Target, a carrier domain-containing protein from Pseudonocardiaceae: MGGSEVTVFHGQELDKAIEDILVRSAGLPADVVGTGTGETTLEELGLDSLACMELQAVLKDRYGVRIPEESLEMSIPQIAAYVNKALEETN

Starting binder, an antibody Fv: VH: QVQLQESGPGLVKPSQTLSLTCTVSGGSIRSSGYTWSWIRQPPGKGLEWIGVIYLTGITSYSPSLKSRVSISWDTSKNQFSLKLSSVTPADTAVYYCARGGLGSKSLREAYWGQGTMVTVSS VL: QSALTQPPSVSGTPGQSVTISCAGANNDIIIGNSVSWYQQLPGTAPKLMIYKVSNRASGIPDRFSGSKSGNTASLTISGLQAEDEADYYCASKVGDRIYVFGTGTKLTVL

Structure prediction before any mutation:
Amino acid sequence: MGGSEVTVFHGQELDKAIEDILVRSAGLPADVVGTGTGETTLEELGLDSLACMELQAVLKDRYGVRIPEESLEMSIPQIAAYVNKALEETN
Amino acid sequence: QVQLQESGPGLVKPSQTLSLTCTVSGGSIRSSGYTWSWIRQPPGKGLEWIGVIYLTGITSYSPSLKSRVSISWDTSKNQFSLKLSSVTPADTAVYYCARGGLGSKSLREAYWGQGTMVTVSS
Amino acid sequence: QSALTQPPSVSGTPGQSVTISCAGANNDIIIGNSVSWYQQLPGTAPKLMIYKVSNRASGIPDRFSGSKSGNTASLTISGLQAEDEADYYCASKVGDRIYVFGTGTKLTVL
Repeated sequence: MGGSEVTVFHGQELDKAIEDILVRSAGLPADVVGTGTGETTLEELGLDSLACMELQAVLKDRYGVRIPEESLEMSIPQIAAYVNKALEETN
Repeated sequence: QVQLQESGPGLVKPSQTLSLTCTVSGGSIRSSGYTWSWIRQPPGKGLEWIGVIYLTGITSYSPSLKSRVSISWDTSKNQFSLKLSSVTPADTAVYYCARGGLGSKSLREAYWGQGTMVTVSS
Repeated sequence: QSALTQPPSVSGTPGQSVTISCAGANNDIIIGNSVSWYQQLPGTAPKLMIYKVSNRASGIPDRFSGSKSGNTASLTISGLQAEDEADYYCASKVGDRIYVFGTGTKLTVL
């Protein structure tokens, strides 16, 4: 990443990016987005291990961040916090 | 406070379909982030997980029951339901509905109904 | 059939500690941090005691603790009291969207 900047997200910006990835790439219905609580896990949304692997691949490709293999047990805000912390540590 | 109550016939004849309904009060079944489960317990025996319905409407069932079971919901009535087809006396059990029933993240608890006894007999 | 294996019974005297095991069979692997424990008093619905391996549900005394090592989870009850006499069940995820209960353990307080 020669002249490329490392991005650290603020507020709910990364939460929304993760939601979009799940809708576009991992089978989350768009009409369910934003109806959950901050504690709702990917598993509680009904997502499976394949959906989790799709999310992992996109996050690795876009941000260079490897999220935990247990991400089905995490909520979107928890995943976003993990990614944001990992981005801060590479700066 | 969320409460769950099972309802349905207490006696079902062999080969018929067992139908049970769980009515949720004190909270909306449409509340995001909850899963809704059915569990049963034959008299004097252990708990058996039957299946679950997720926020998305996706269902998952115990492999041993999958061919005979369906779970559905009616969010306008704040209810979710169990159908178990082709019943035999081995399906005699107390049937429970539950919110959560699959384990929860750190701030959530499972809520169980009181249970309803269903006897399968001629 | 597919169930997590628990001892059929355990016993102890007031003040002792007891441990109830919950082990996956050959084709039932405890996945992630999904283990929960339920207490069932006679004639009542099960009550959640422990979730996500080691977290106590609301109102559960700290003498109840949970742990997991490999494919075996454990519930430990310290400072055993007469009111702890009950049936105890573990439950865990064992596949994508597949959950099972343990076989159950009767705890007797002598």

The site is an acidic surface of short helices and loops, where E39, E43, E44, D48, E70 and E73 lie alongside the nonpolar P29, V32, L45 and L72. The heavy chain (HC) meets the stretch from P29 to G46, while CDR-L3 of the light chain (LC) reaches E43, G46, D48 and S49. Binder residues always carry HC or LC, target residues have no prefix, and numbering is sequential along each chain.

All structures and binding outcomes here are computed predictions, not measurements. Each variant is compared with the baseline, the best design so far.

HC G33M/HC L107V changes a CDR-H1 glycine that grazes T40 and E44, and a CDR-H3 leucine with no steady contact. In this variant, the predicted interaction is greatly weakened, and no reliable pose emerges. Methionine may crowd a close approach that glycine allows, although the two mutations cannot be separated.

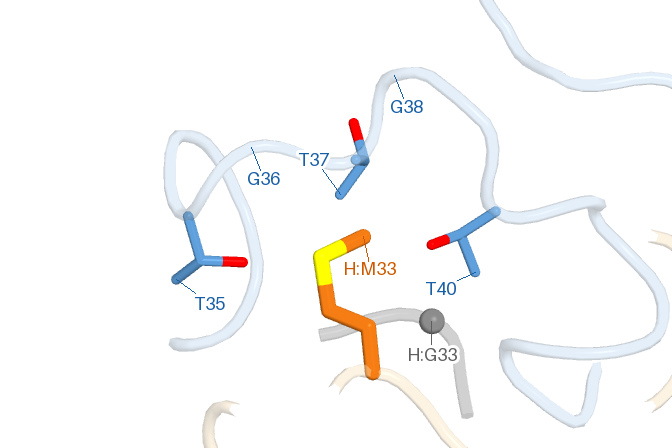
HC G33M near target T35 to G38 and T40, with the old side chain gray, the new one orange and target residues blue. Each close-up shows one of several predicted models, with close polar atoms joined by dashes; the text follows the consensus of the predictions, so the two can differ.

LC Y99R replaces a CDR-L3 tyrosine that hydrogen bonds to E43. The variant is predicted to bind more loosely, and its placement is uncertain. Arginine might seem a natural partner for glutamate, but the aromatic ring may provide a shape that a flexible, charged chain cannot.

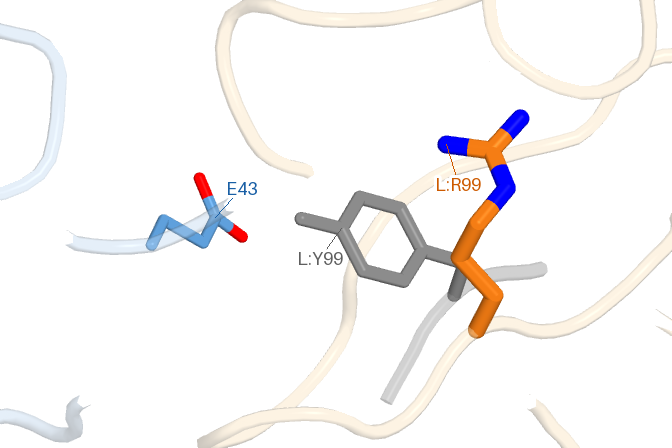
LC Y99R beside target E43.

HC Y54F removes the hydroxyl from a CDR-H2 ring resting on E44 and G46. The effect on predicted binding is neutral, and the starting design remains the baseline. Phenylalanine keeps these contacts and also meets L45, suggesting that the ring does the work at this stage.

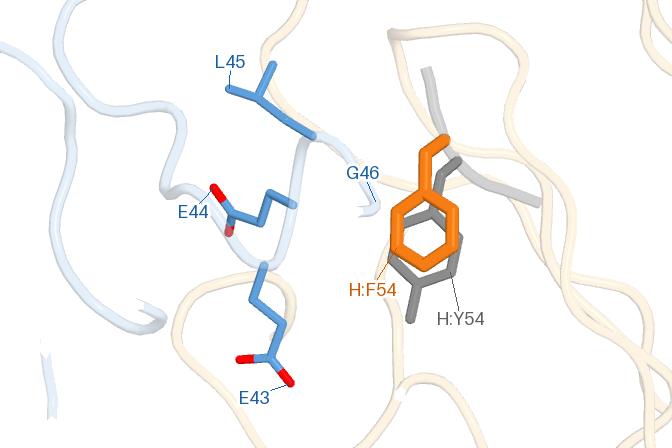
HC Y54F with target E43, E44, L45 and G46.

HC L55E alters the neighboring leucine, which lies against V32. The modeled interaction is much weaker, with no dependable pose. A carboxylate is probably costly here, since it would shed water against a nonpolar patch on an already negative target.

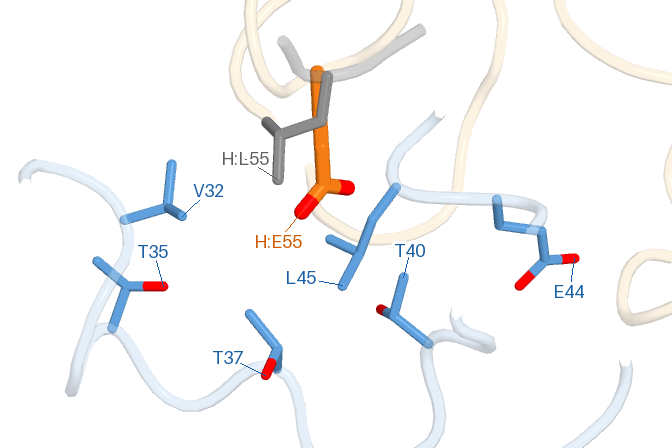
HC L55E among target V32, T35, T37, T40, E44 and L45.

HC S32G/HC T56H/LC D96N changes three hydrogen-bonding residues. The serine binds the G36 backbone, the threonine binds the L45 backbone while nestling against P29 and V32, and the aspartate binds S49 despite lying near the like-charged D48. The variant is predicted to bind far more loosely and cannot be placed with confidence. Any relief of charge repulsion may be outweighed by lost hydrogen bonds or the bulk of histidine.

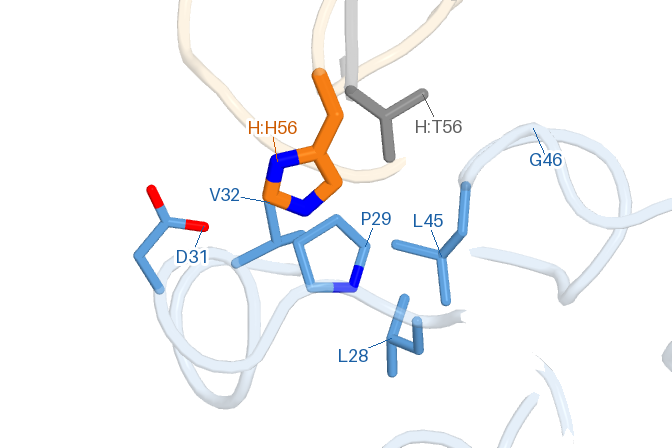
HC T56H, overlaid on the earlier design's pose, with target L28, P29, D31, V32, L45 and G46.

LC K93R exchanges a CDR-L3 lysine that forms a salt bridge with E43. The effect on predicted binding is favorable, and the variant becomes the baseline. Arginine lies against E43 without keeping the salt bridge, while HC Y54 gains a hydrogen bond to E43 and HC L55 meets T35. The benefit may come from the broader guanidinium group helping the whole interface settle.

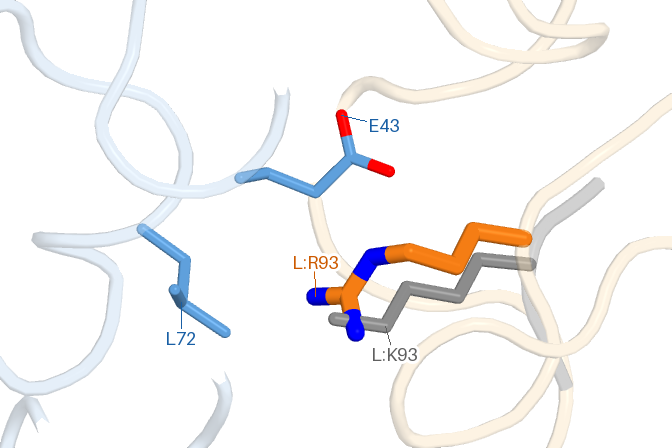
LC K93R with target E43 and L72.

HC L55I/HC K105G/LC N33R changes a leucine now touching T35, a CDR-H3 lysine that brushes T41 and E44, and a CDR-L1 asparagine whose backbone hydrogen bonds to E73. The predicted interaction is strengthened, and all three mutations are carried forward.

The new residues make only light contact, and the glycine makes no steady contact at all. Elsewhere, LC S34 gains a hydrogen bond to E73, and LC R93 reaches L72 and forms a salt bridge with E73, while HC Y54 and HC T56 lose L45. A shift toward the helix bearing L72 and E73 may explain the gain, but no single mutation can be credited.

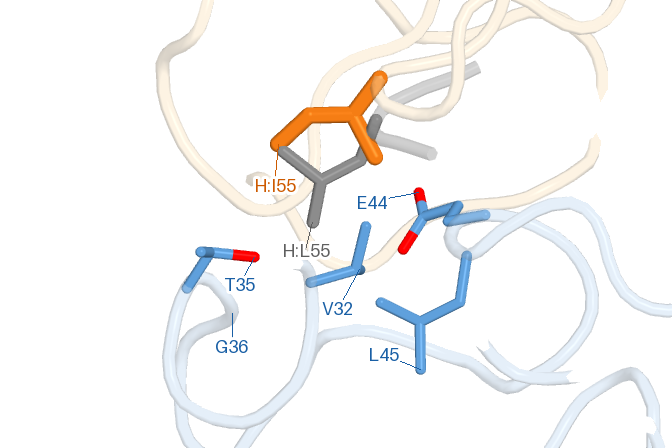
HC L55I with target V32, T35, G36, E44 and L45.

HC S32R/HC S104T/LC R93K alters a serine now bonded to the T35 backbone, a CDR-H3 serine skimming E43, E44 and E73, and the arginine spanning E43, L72 and E73. The variant is expected to bind far more loosely. HC R32 bonds through its backbone to T35 and T40, and HC T104 bonds to E44. However, LC K93 pairs with E43 and abandons L72 and E73, and HC Y54 loses its hydrogen bond. These losses plausibly outweigh the additions.

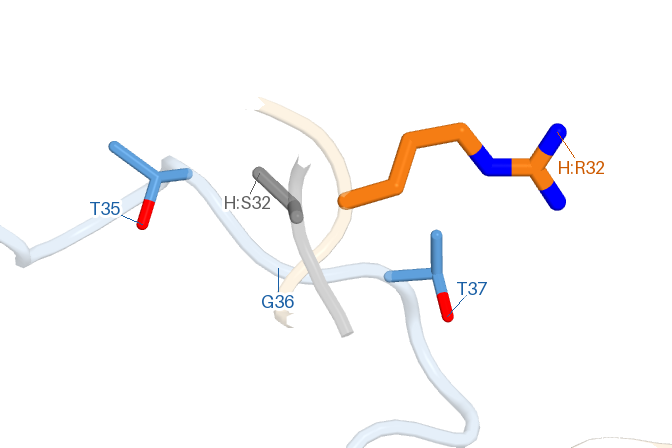
HC S32R with target T35, G36 and T37.

HC G105A/LC R97K changes a glycine without steady contacts and a CDR-L3 arginine that bonds to the G46 backbone and pairs with D48. The predicted effect on binding is strongly detrimental. Alanine just reaches E73, lysine keeps G46 but loses the D48 salt bridge, and LC R93 slips off L72. Lysine may be unable to serve both partners as arginine does, and the added methyl group may also disturb CDR-H3.

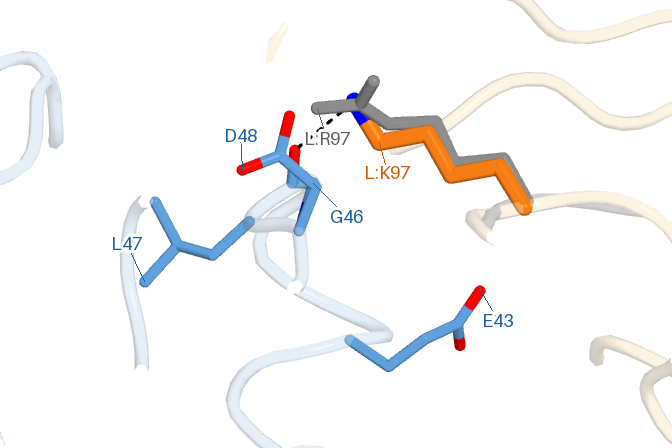
LC R97K with target E43, G46, L47 and D48.

HC T56L/LC R93I/LC R97K replaces the threonine against P29 and V32, along with the arginines paired with E73 and D48. The predicted interaction is greatly weakened, leaving no trustworthy pose. Giving up both arginines on so acidic a surface is a likely cause, though the larger leucine could contribute.

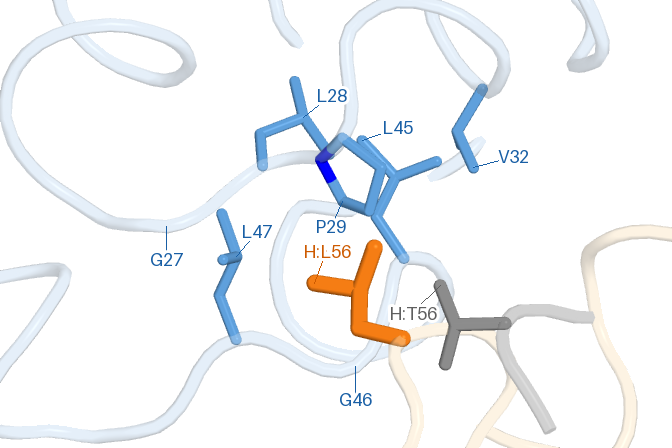
HC T56L with target G27, L28, P29, V32, L45, G46 and L47.

HC S32T/HC Y54V changes the serine at T35 and the tyrosine that covers E43, E44 and G46 and hydrogen bonds to E43. The variant binds far more loosely in the prediction. Threonine only grazes T37, and valine scarcely reaches the tyrosine's partners. Both CDR-L3 arginines make new bonds to E43, but LC R97 loses its D48 salt bridge. Since phenylalanine was tolerated earlier, the missing ring is a reasonable suspect.

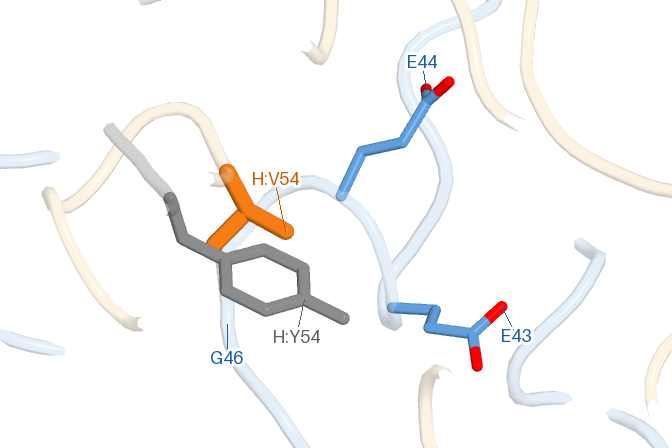
HC Y54V with target E43, E44 and G46.

HC S106H/LC R93F replaces a CDR-H3 serine that touches E39 and bonds to E44, together with the arginine paired with E73. The effect on modeled binding is severely detrimental, and the pose is unresolved. The rings probably fit poorly among carboxylates that suited a small hydroxyl and a positive charge.

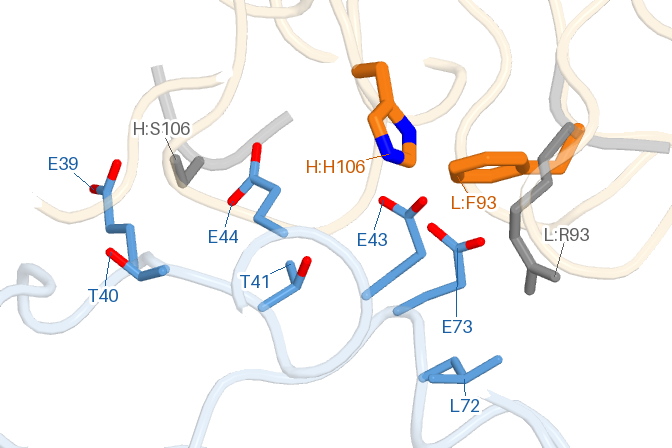
HC S106H/LC R93F, overlaid on the earlier design's pose, with target E39, T40, T41, E43, E44, L72 and E73.

HC L107N/LC Y99F changes the leucine with no steady contact and the tyrosine bonded to E43. The predicted interaction is strengthened, making this variant the baseline. Asparagine also makes no steady contact, and phenylalanine only brushes E43, so the contacts do not explain the gain. The hydroxyl appears dispensable here, consistent with the ring being what LC Y99R lacked.

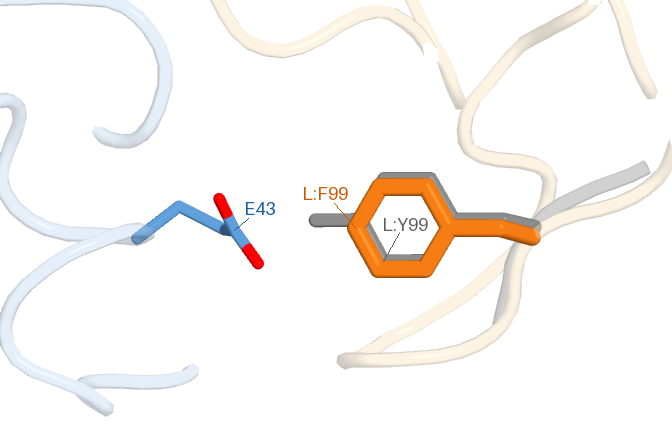
LC Y99F beside target E43.

LC I30K places a charge at a CDR-L1 position with no steady target contact. The variant is predicted to bind about as well as the baseline and is not retained. Lysine finds no partner either, suggesting that positive charge adds little at this distance.

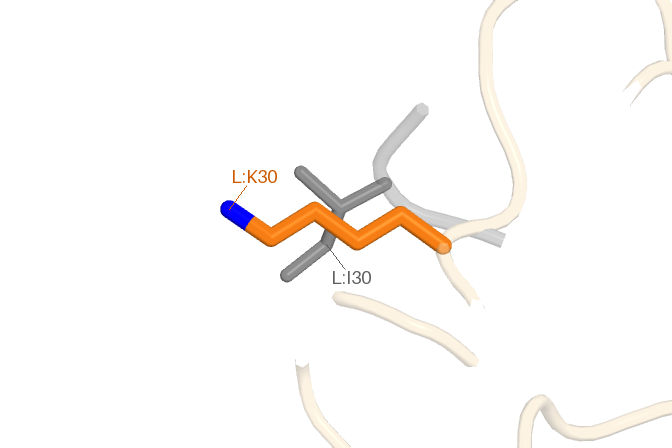
LC I30K, with no target residue close enough to be drawn.

LC G32D/LC R93K changes a CDR-L1 glycine that grazes E73 and the arginine paired with it. The predicted effect on binding is strongly unfavorable. Aspartate makes no steady contact, and lysine again pairs with E43 instead of E73. HC Y54 and HC T56 regain L45, but the hydrogen bonds from HC Y54 to E43 and LC S34 to E73 disappear. The shorter lysine and repulsion from aspartate could both loosen the hold on E73.

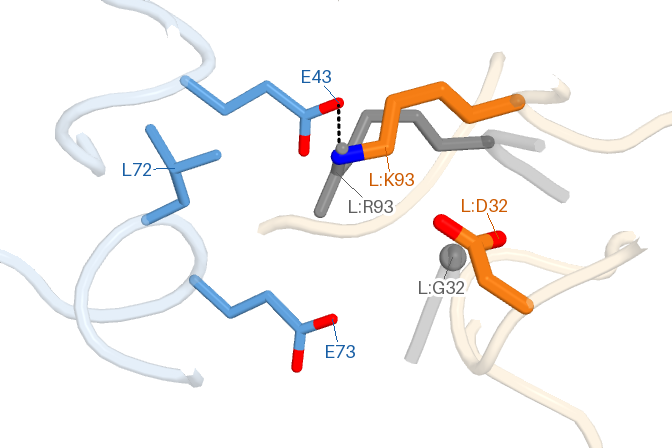
LC R93K/LC G32D with target E43, L72 and E73.

HC R30H/HC G33Y replaces a CDR-H1 arginine that forms a salt bridge with D31 and the glycine skimming G36, T40 and E44. The predicted interaction is weakened. Histidine loses D31, while tyrosine lies against V32, T35, G36, T40 and L45 and hydrogen bonds to the nearby backbone. This extensive contact may fail to repay the lost salt bridge, or may itself strain the loop.

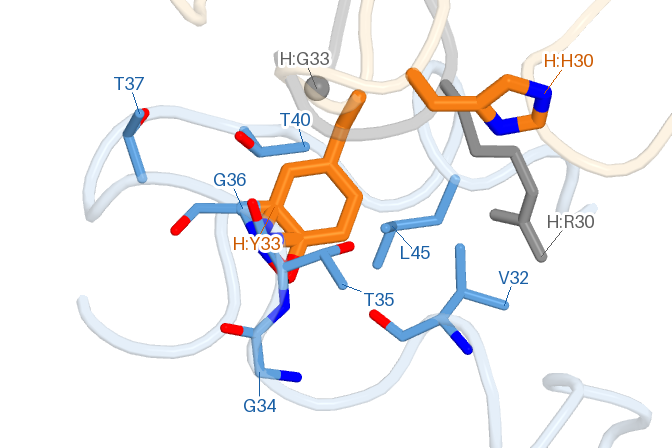
HC G33Y/HC R30H with target V32, G34 to T37, T40 and L45.

HC S60G/HC N107E/LC I30K changes three residues without steady target contacts. Predicted binding is much like that of the baseline, which stays in place. The replacements also stay clear of the target, which probably explains the tolerance. Elsewhere, HC I55 settles against V32 and LC S34 loses its bond to E73.

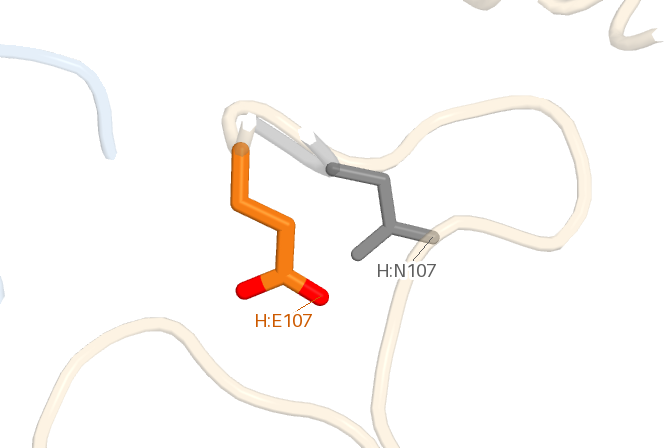
HC N107E, with no target residue close enough to be drawn.

HC T35S removes a methyl group from a CDR-H1 threonine that rests against E44. The effect on predicted binding is neutral, and the mutation is not kept. Serine loses the contact while HC I55 gains one with V32, so the threonine's contribution seems small or easily offset.

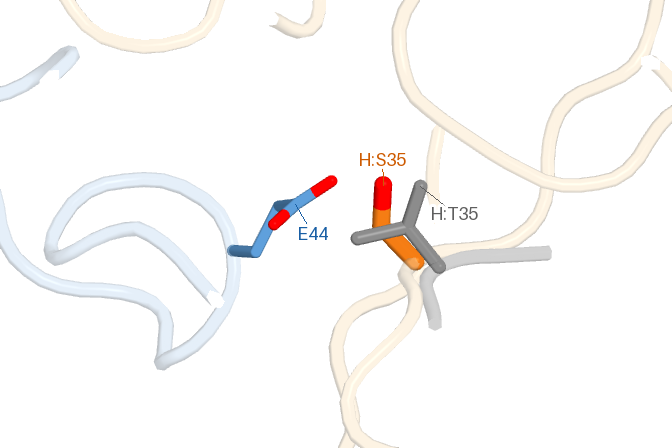
HC T35S beside target E44.

The best design combines HC L55I/HC K105G/HC L107N with LC N33R/LC K93R/LC Y99F. It has a confidently modeled interface and is predicted to bind far more tightly than the starting antibody.

Final design: VH: QVQLQESGPGLVKPSQTLSLTCTVSGGSIRSSGYTWSWIRQPPGKGLEWIGVIYITGITSYSPSLKSRVSISWDTSKNQFSLKLSSVTPADTAVYYCARGGLGSGSNREAYWGQGTMVTVSS VL: QSALTQPPSVSGTPGQSVTISCAGANNDIIIGRSVSWYQQLPGTAPKLMIYKVSNRASGIPDRFSGSKSGNTASLTISGLQAEDEADYYCASRVGDRIFVFGTGTKLTVL

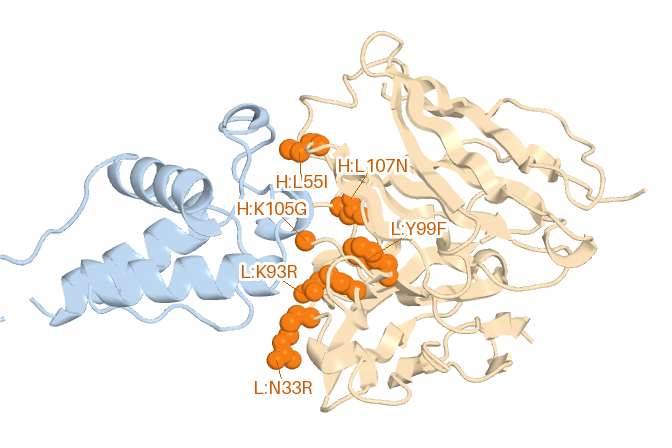
The final complex, with the target pale blue, the binder pale orange and side chains that differ from the start shown as orange spheres.

The predictions favor a binder that meets this target's carboxylates with well-placed arginines. LC R93 spans E43, L72 and E73, and is the only improvement isolated by a single mutation. LC R97 links G46 and D48, while HC R30 and LC R33 pair with D31 and E70 in the final model. Small polar residues complete the network, with HC S104 and HC S106 bonding to E44, LC S34 to E73 and LC D96 to S49.

The modeled interface also favors aromatic rings at HC 54 and LC 99, an aliphatic side chain at HC 55, and a compact threonine at HC 56 against P29 and V32. HC 60, HC 107 and LC 30 tolerate the changes tried in the later variants.

The predictions argue against an acid at HC 55, arginine at LC 99, and lysine in place of arginine at LC 93. On the less certain evidence of combined mutations, they also disfavor lysine at LC 97, nonpolar residues at LC 93, an acid at LC 32, and added bulk at HC 33, HC 56 or HC 106. Positive charge appears most useful where the side chain has the reach and shape to engage a specific partner.